The target is a DUF4162 domain-containing protein from Lentibacillus.

Target sequence: MEALREKYQIAKIELSFDGNLRDYQKKVEALSAVTACYTDQSRLHVTVEDMAEARRHILAAASAEEWPLTSFSINRASLEDMFMKAVNS

Starting minibinder: SSLFEEFAKMDVSEDEVINALKELGADDKEAEEILREVKEAASEDEASAGKLFARLLSLAKKKGLSLNNEKDKELFKKAGAAVFSFFFKLQSQ

Predicted structure:
């Protein structure tokens, strides 16, 4: 039986920017499609309820406001680890 | 130690889930809606658990909780423990 930590995964969006990451964190957090956002290892980690909607909204905002976005990726993380980060950070 | 393994051992009732969600700030309607979502997620695949986590974060954001605040972190942890313990119980049945 697969361990619960490995069995349950969550998809999250990771963003990198050219420049100060802090300047964009509040803007990303303010998007209605974004549930939570935190900075780790010089990237924004974005939790969302609807991946397709969030991807569309983030990219539209980045284009309209000319954010210096250098990478946009969708990665998977252990749900337990994400939960622990939320309650211990 | 694995927190989710501890949650999976807990026998959490529907009323306990509702109460923990209300302590996080849910009104009666929101708490019942999330409980229904937990039941639906338990009948689906493993990816559905991530949606529940995002739903709890969305609730916390809507209610103005700051997860930089120790009190708010504890409320979120309690709600998550209740929701995921109940979810794991349903998946094991």
């Amino acid at each position: 039986m697969e361990a619960l930590r490995e069995k349950y995964q969550i998809a999250k969006i990771e963003l990198s920017f050219d420049g100060n990451l802090r300047d964009y964190q509040k803007k990303v957090e303010a998007l209605s499609a974004v549930t939570a956002c935190y900075t780790d290892q010089s990237r924004l980690h974005v939790t969302v309820e609807d991946m397709a909607e969030a991807r569309r909204h983030i990219l539209a905002a980045a284009s309209a406001e000319e954010w210096p976005l250098t990478s946009f990726s969708i990665n998977r993380a252990s749900l337990e680890d994400m939960f622990m980060k939320a309650v211990n950070s | 130690s694995s927190l989710f393994e501890e949650f999976a051992k807990m026998d959490v009732s529907e009323d306990e889930v509702i109460n923990a969600l209300k302590e996080l700030g849910a009104d009666d309607k929101e708490a019942e809606e999330i409980l229904r979502e937990v039941k639906e997620a338990a009948s689906e695949d493993e990816a559905s658990a991530g949606k529940l986590f995002a739903r709890l974060l969305s609730l916390a954001k809507k209610k103005g909780l700051s997860l930089n605040n120790e009190k708010d972190k504890e409320l979120f942890k309690k709600a998550g423990a209740a929701v995921f313990s109940f979810f794991f119980k349903l998946q094991s049945q």

Every structure here is predicted, and every statement about binding is computed from those models rather than measured.

The first variant, R55K, is expected to bind about as well as the starting design. Either side chain, on binder helix 4, only grazes target E49, and the positive charge is retained. The starting design remains the template, the best design so far, on which each new variant is built.

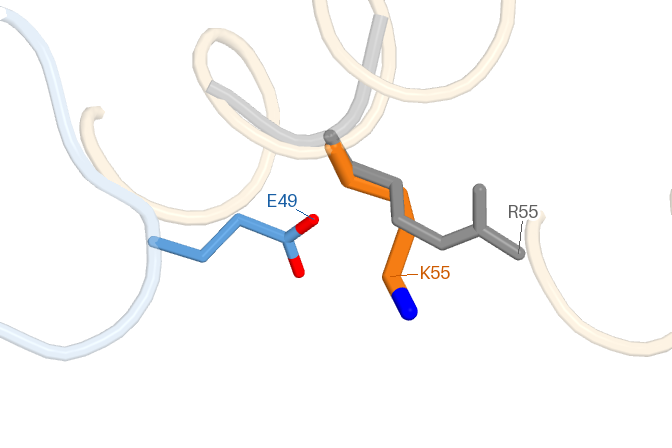
R55K beside target E49, with the old side chain in gray, the new one in orange and the target in blue. Dashes in these pictures mark polar contacts in a single prediction; a bond that most other predictions lack is treated as absent in the text.

F7E is expected to be a much weaker binder. In the template, F7 on helix 1 rests against target F83; with glutamate, the complex cannot be modelled with confidence. Putting a charge where two hydrophobic rings met is the likely cause.

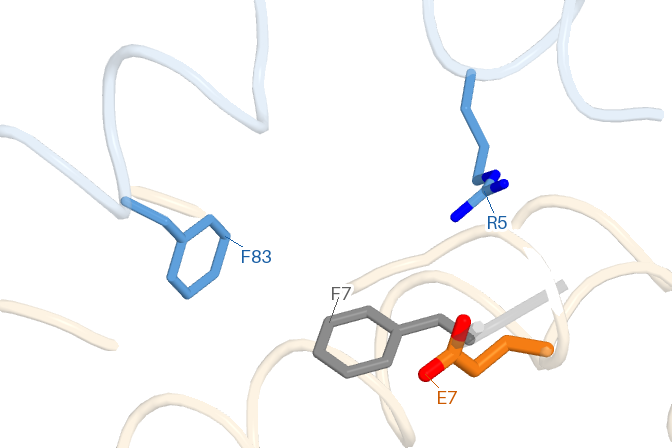
F7E with target R5 and F83.

With A54I, the prediction is a stronger binder. The alanine on helix 4 reaches only target E49, whereas isoleucine also lies against I10, T35, T47 and V48. The larger, branched side chain probably fills spare room over the target's strands. This variant becomes the template.

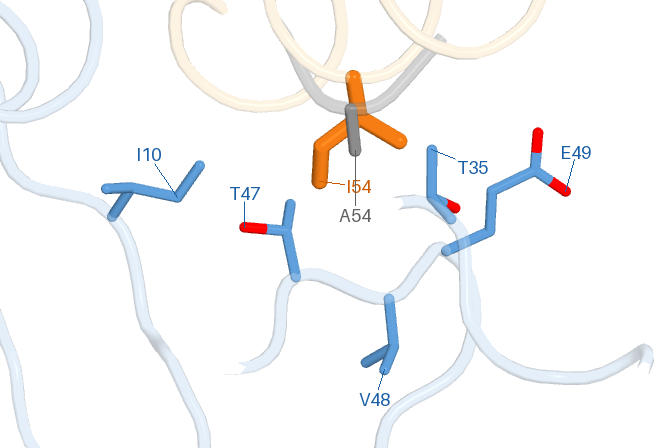
A54I among target I10, T35, T47, V48 and E49.

G80L is expected to weaken binding. Glycine on helix 5 hardly meets target F83, and leucine packs against it. However, binder F76 loses its own contact with that ring, and binder E5 leaves target L4, so the added bulk may disturb the existing fit.

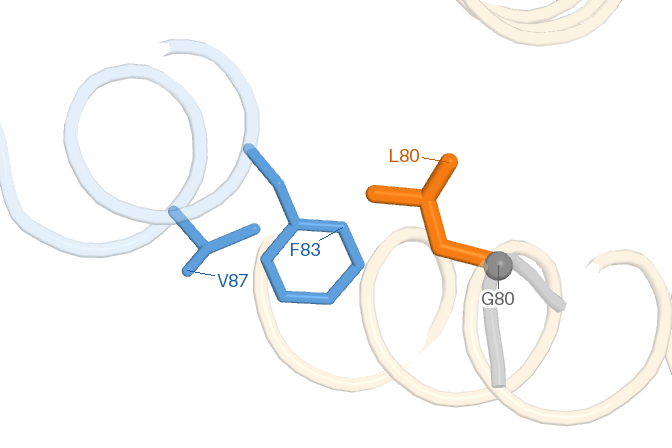
G80L near target F83 and V87.

S2K+S58R+F76V+G80Y should be a far weaker binder, according to the prediction. Binder K2 hydrogen-bonds to target E80 through its backbone, and R58 turns a hydrogen bond with target E49 into a salt bridge. On helix 5, V76 keeps target V87 but gives up F83, which the new Y80 now contacts. Binder F53 also loses target A86. Crowding at position 80 would agree with G80L, though no single swap can be blamed.

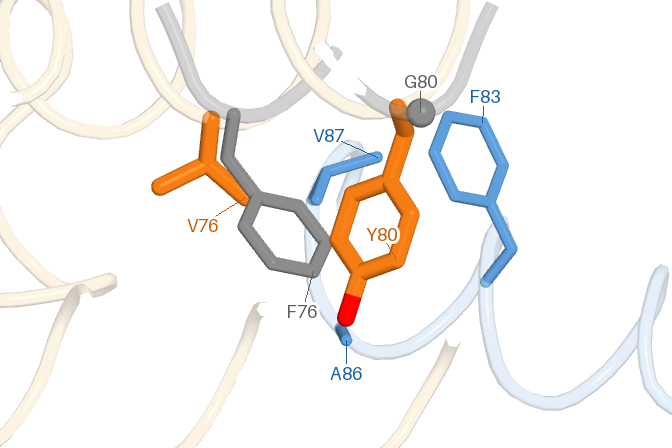
F76V+G80Y with target F83, A86 and V87.

G50Q leaves expected binding essentially unchanged. Glycine on helix 4 skims target I10 and L79, while glutamine settles against I10. Binder F53 gains target I10 but loses A86, and binder K61 adds a hydrogen bond to the backbone of target L31. These shifts bring no clear benefit, and the template stays.

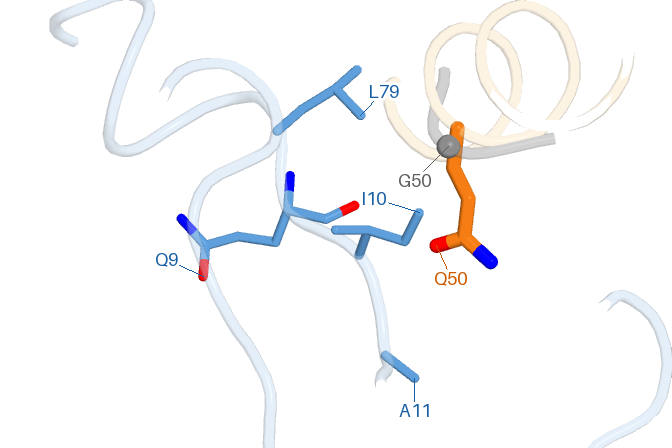
G50Q alongside target Q9, I10, A11 and L79.

For F4W+E46D+K77M+Q91E, a weaker binder is expected. Binder W4 and M77 both pick up target F83, and E91 adds a salt bridge to target K7. Meanwhile, binder D46, E5, F53 and I54 lose touch with target Y8, L4, A86 and V48, respectively. The scattered losses may outweigh the gains, but the swaps' effects cannot be separated here.

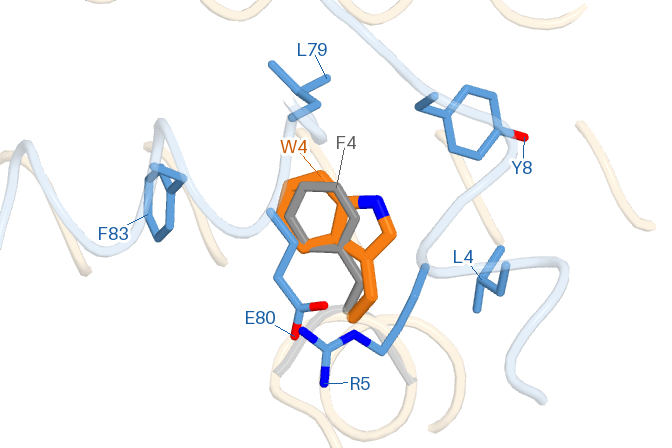
F4W with target L4, R5, Y8, L79, E80 and F83.

N68Q is expected to be neither stronger nor weaker. This binder loop position has no lasting contact with the target as either amide.

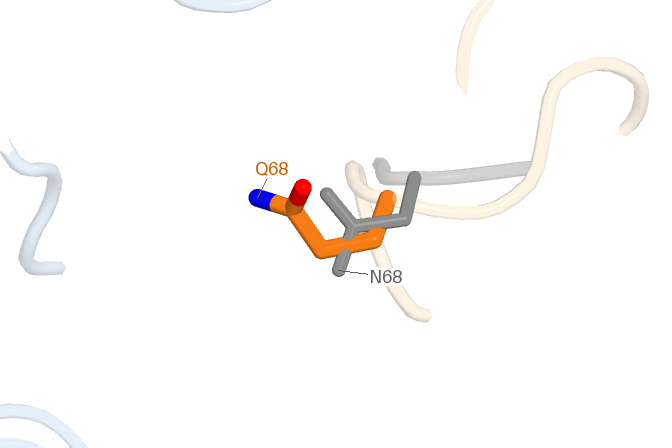
N68Q, with no target residue near enough to show.

F4M gives what is predicted to be a weaker binder. Methionine on helix 1 keeps the phenylalanine's contacts with target L4, L79 and E80, adds R5 and F83, and hydrogen-bonds to E80 through its backbone. Other contacts appear elsewhere, while binder L3 stops packing against target E80 and binder F76 loses target F83. The contacts alone do not explain the result; a rigid ring may suit this site better than a flexible chain.

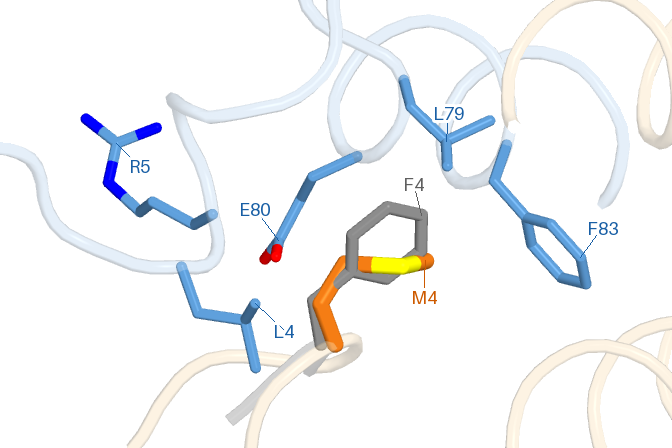
F4M among target L4, R5, L79, E80 and F83.

L3Y+A49Y+L67Y+F87M is expected to bind much more weakly. Binder Y3 trades packing on target E80 for V87, and Y67 stays at the fringe. Around target Y8, binder Y49 keeps contact with a much bulkier side chain, M87 loses the contact phenylalanine made, and Q91 loses its hydrogen bond. Disruption of that cluster is a plausible cause, although these swaps arrive together.

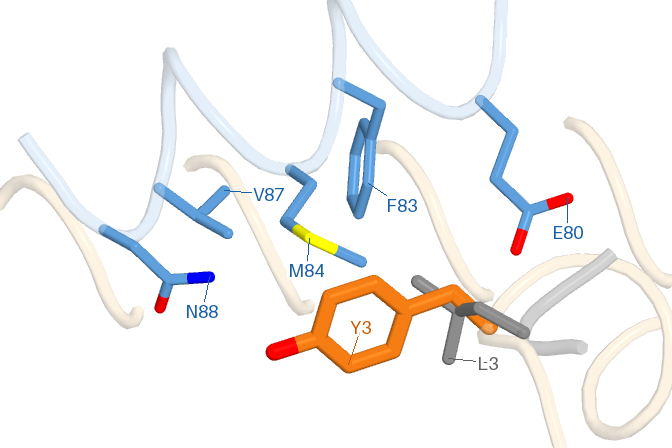
L3Y, from the combined variant, with target E80, F83, M84, V87 and N88.

E46D alone is predicted to bind on a par with the template. The shorter acid on helix 4 still lies against target K7 and Y8 and forms a salt bridge with K7, to no evident advantage. By itself, then, it does not account for the setback of the earlier combination containing it.

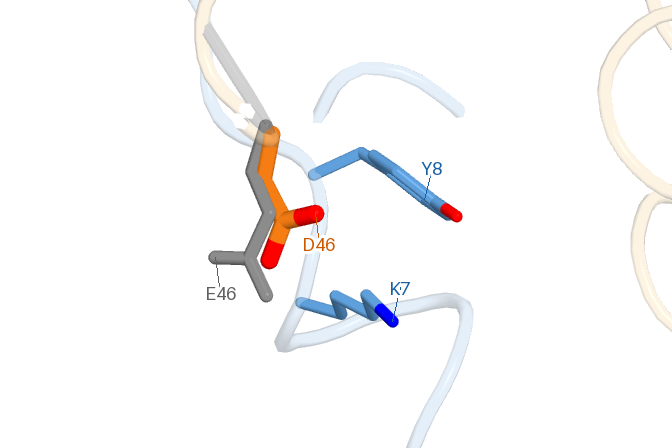
E46D next to target K7 and Y8.

F53L makes little difference to expected binding. Leucine on helix 4 keeps target L79, M82 and F83 but misses A86, which binder F76 now reaches; binder I54 loses target T47. An aliphatic side chain seems able to cover this hydrophobic patch about as well as a ring.

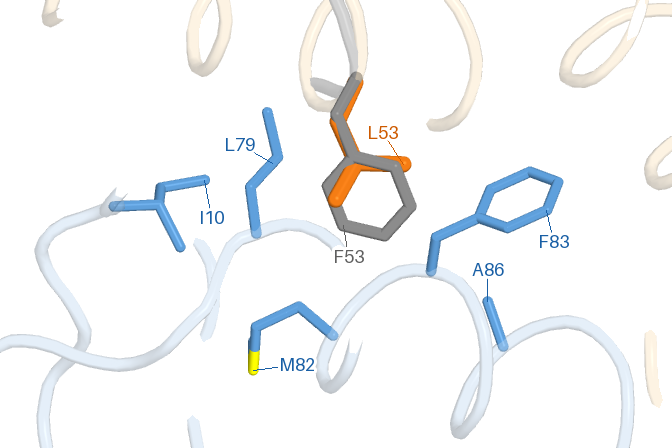
F53L with target I10, L79, M82, F83 and A86.

L3V is expected to be a comparable binder. Valine on helix 1 falls short of target F83, but preserves the packing against E80 and M84 and the hydrogen bond from its backbone to E80.

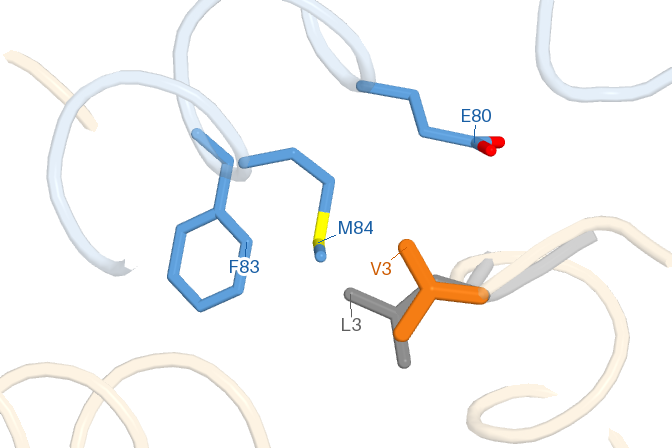
L3V beside target E80, F83 and M84.

With L3Y alone, predicted binding again holds steady. Tyrosine shifts its packing from target E80 to V87, retains F83 and M84, and hydrogen-bonds to N88. The backbone bond to target E80 survives with leucine, valine and tyrosine, which may explain this position's tolerance. The large drop with L3Y+A49Y+L67Y+F87M therefore probably involves the other swaps.

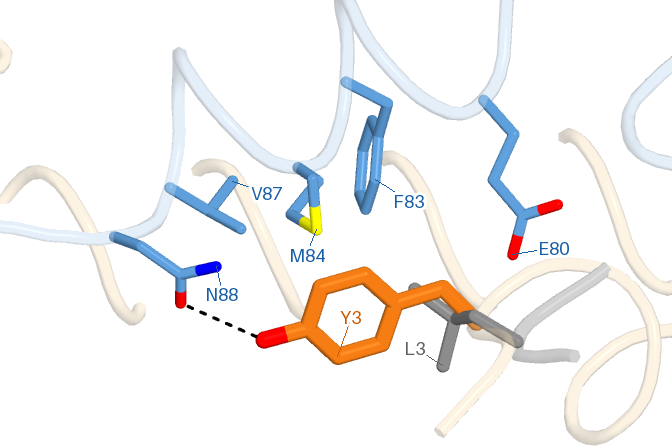
L3Y with target E80, F83, M84, V87 and N88.

S2G+G50Q+K73R+K77A is expected to be a stronger binder. Binder G2 gives up serine's hydrogen bond to target E80, while Q50 packs against target I10 and hydrogen-bonds to the backbone of A11. On helix 5, R73 and A77 both keep target V87, and the arginine extends to S89. Binder F4 gains target Y8, and binder E5 bonds to the backbone of target L4, though it also sits near the like charge of E80. The new bonds to the target backbone may help, but G50Q alone was neutral and the other swaps are not tested singly. All four enter the template.

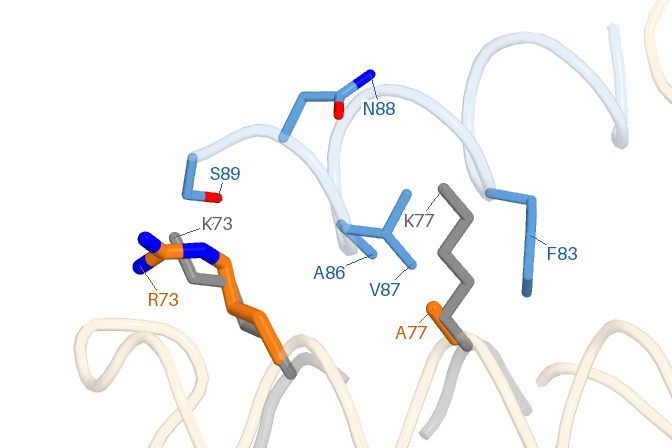
K73R+K77A near target F83, A86, V87, N88 and S89.

K78R is expected to bind much like the new template. Neither lysine nor arginine at this helix 5 position engages the target consistently, and the swap is not kept.

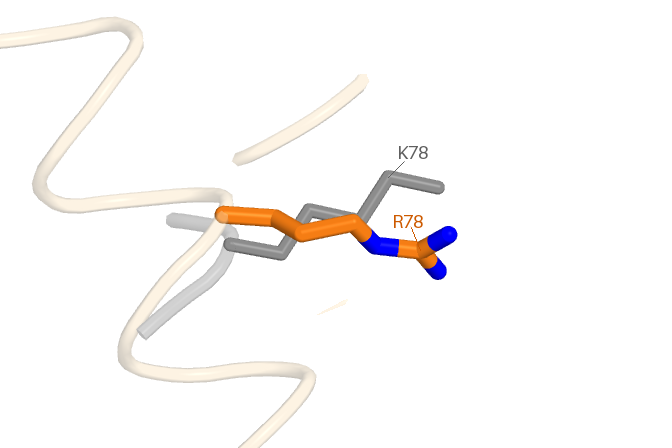
K78R, with no target residue within drawing range.

The best design overall carries S2G+G50Q+A54I+K73R+K77A. It is expected to be a much stronger binder than the starting design, and its interface is modelled with confidence.

Final sequence: SGLFEEFAKMDVSEDEVINALKELGADDKEAEEILREVKEAASEDEASAQKLFIRLLSLAKKKGLSLNNEKDRELFAKAGAAVFSFFFKLQSQ

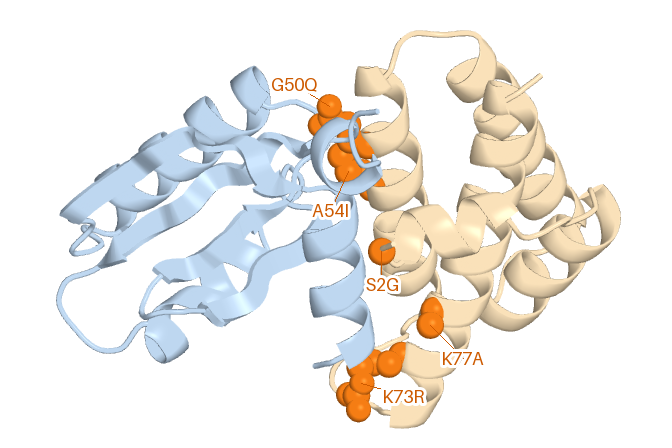
The final complex, with the target in pale blue, the binder in pale orange and side chains that differ from the start as orange spheres.

The predictions favor a binder that covers the target's helical patch of L79, M82, F83 and V87 with hydrophobic side chains, here from binder positions 4, 7, 53, 76 and 84. Phenylalanine is preferred among the residues tried at 4 and 7, while leucine also serves at 53. Over the target's strands, they favor isoleucine at binder position 54, the only swap to help on its own. Binder position 3 accepts several sizes while its backbone bonds to target E80, and binder G2, Q50, R73 and A77 are favored as a set.

The predictions argue against an acid at binder position 7, methionine at 4 and bulk at 80, where glycine appears to leave room for target F83. Less certainly, they favor keeping binder A49, F87 and Q91 around target Y8. Extra contacts or salt bridges do not reliably improve predicted binding, particularly when existing packing is lost along the way.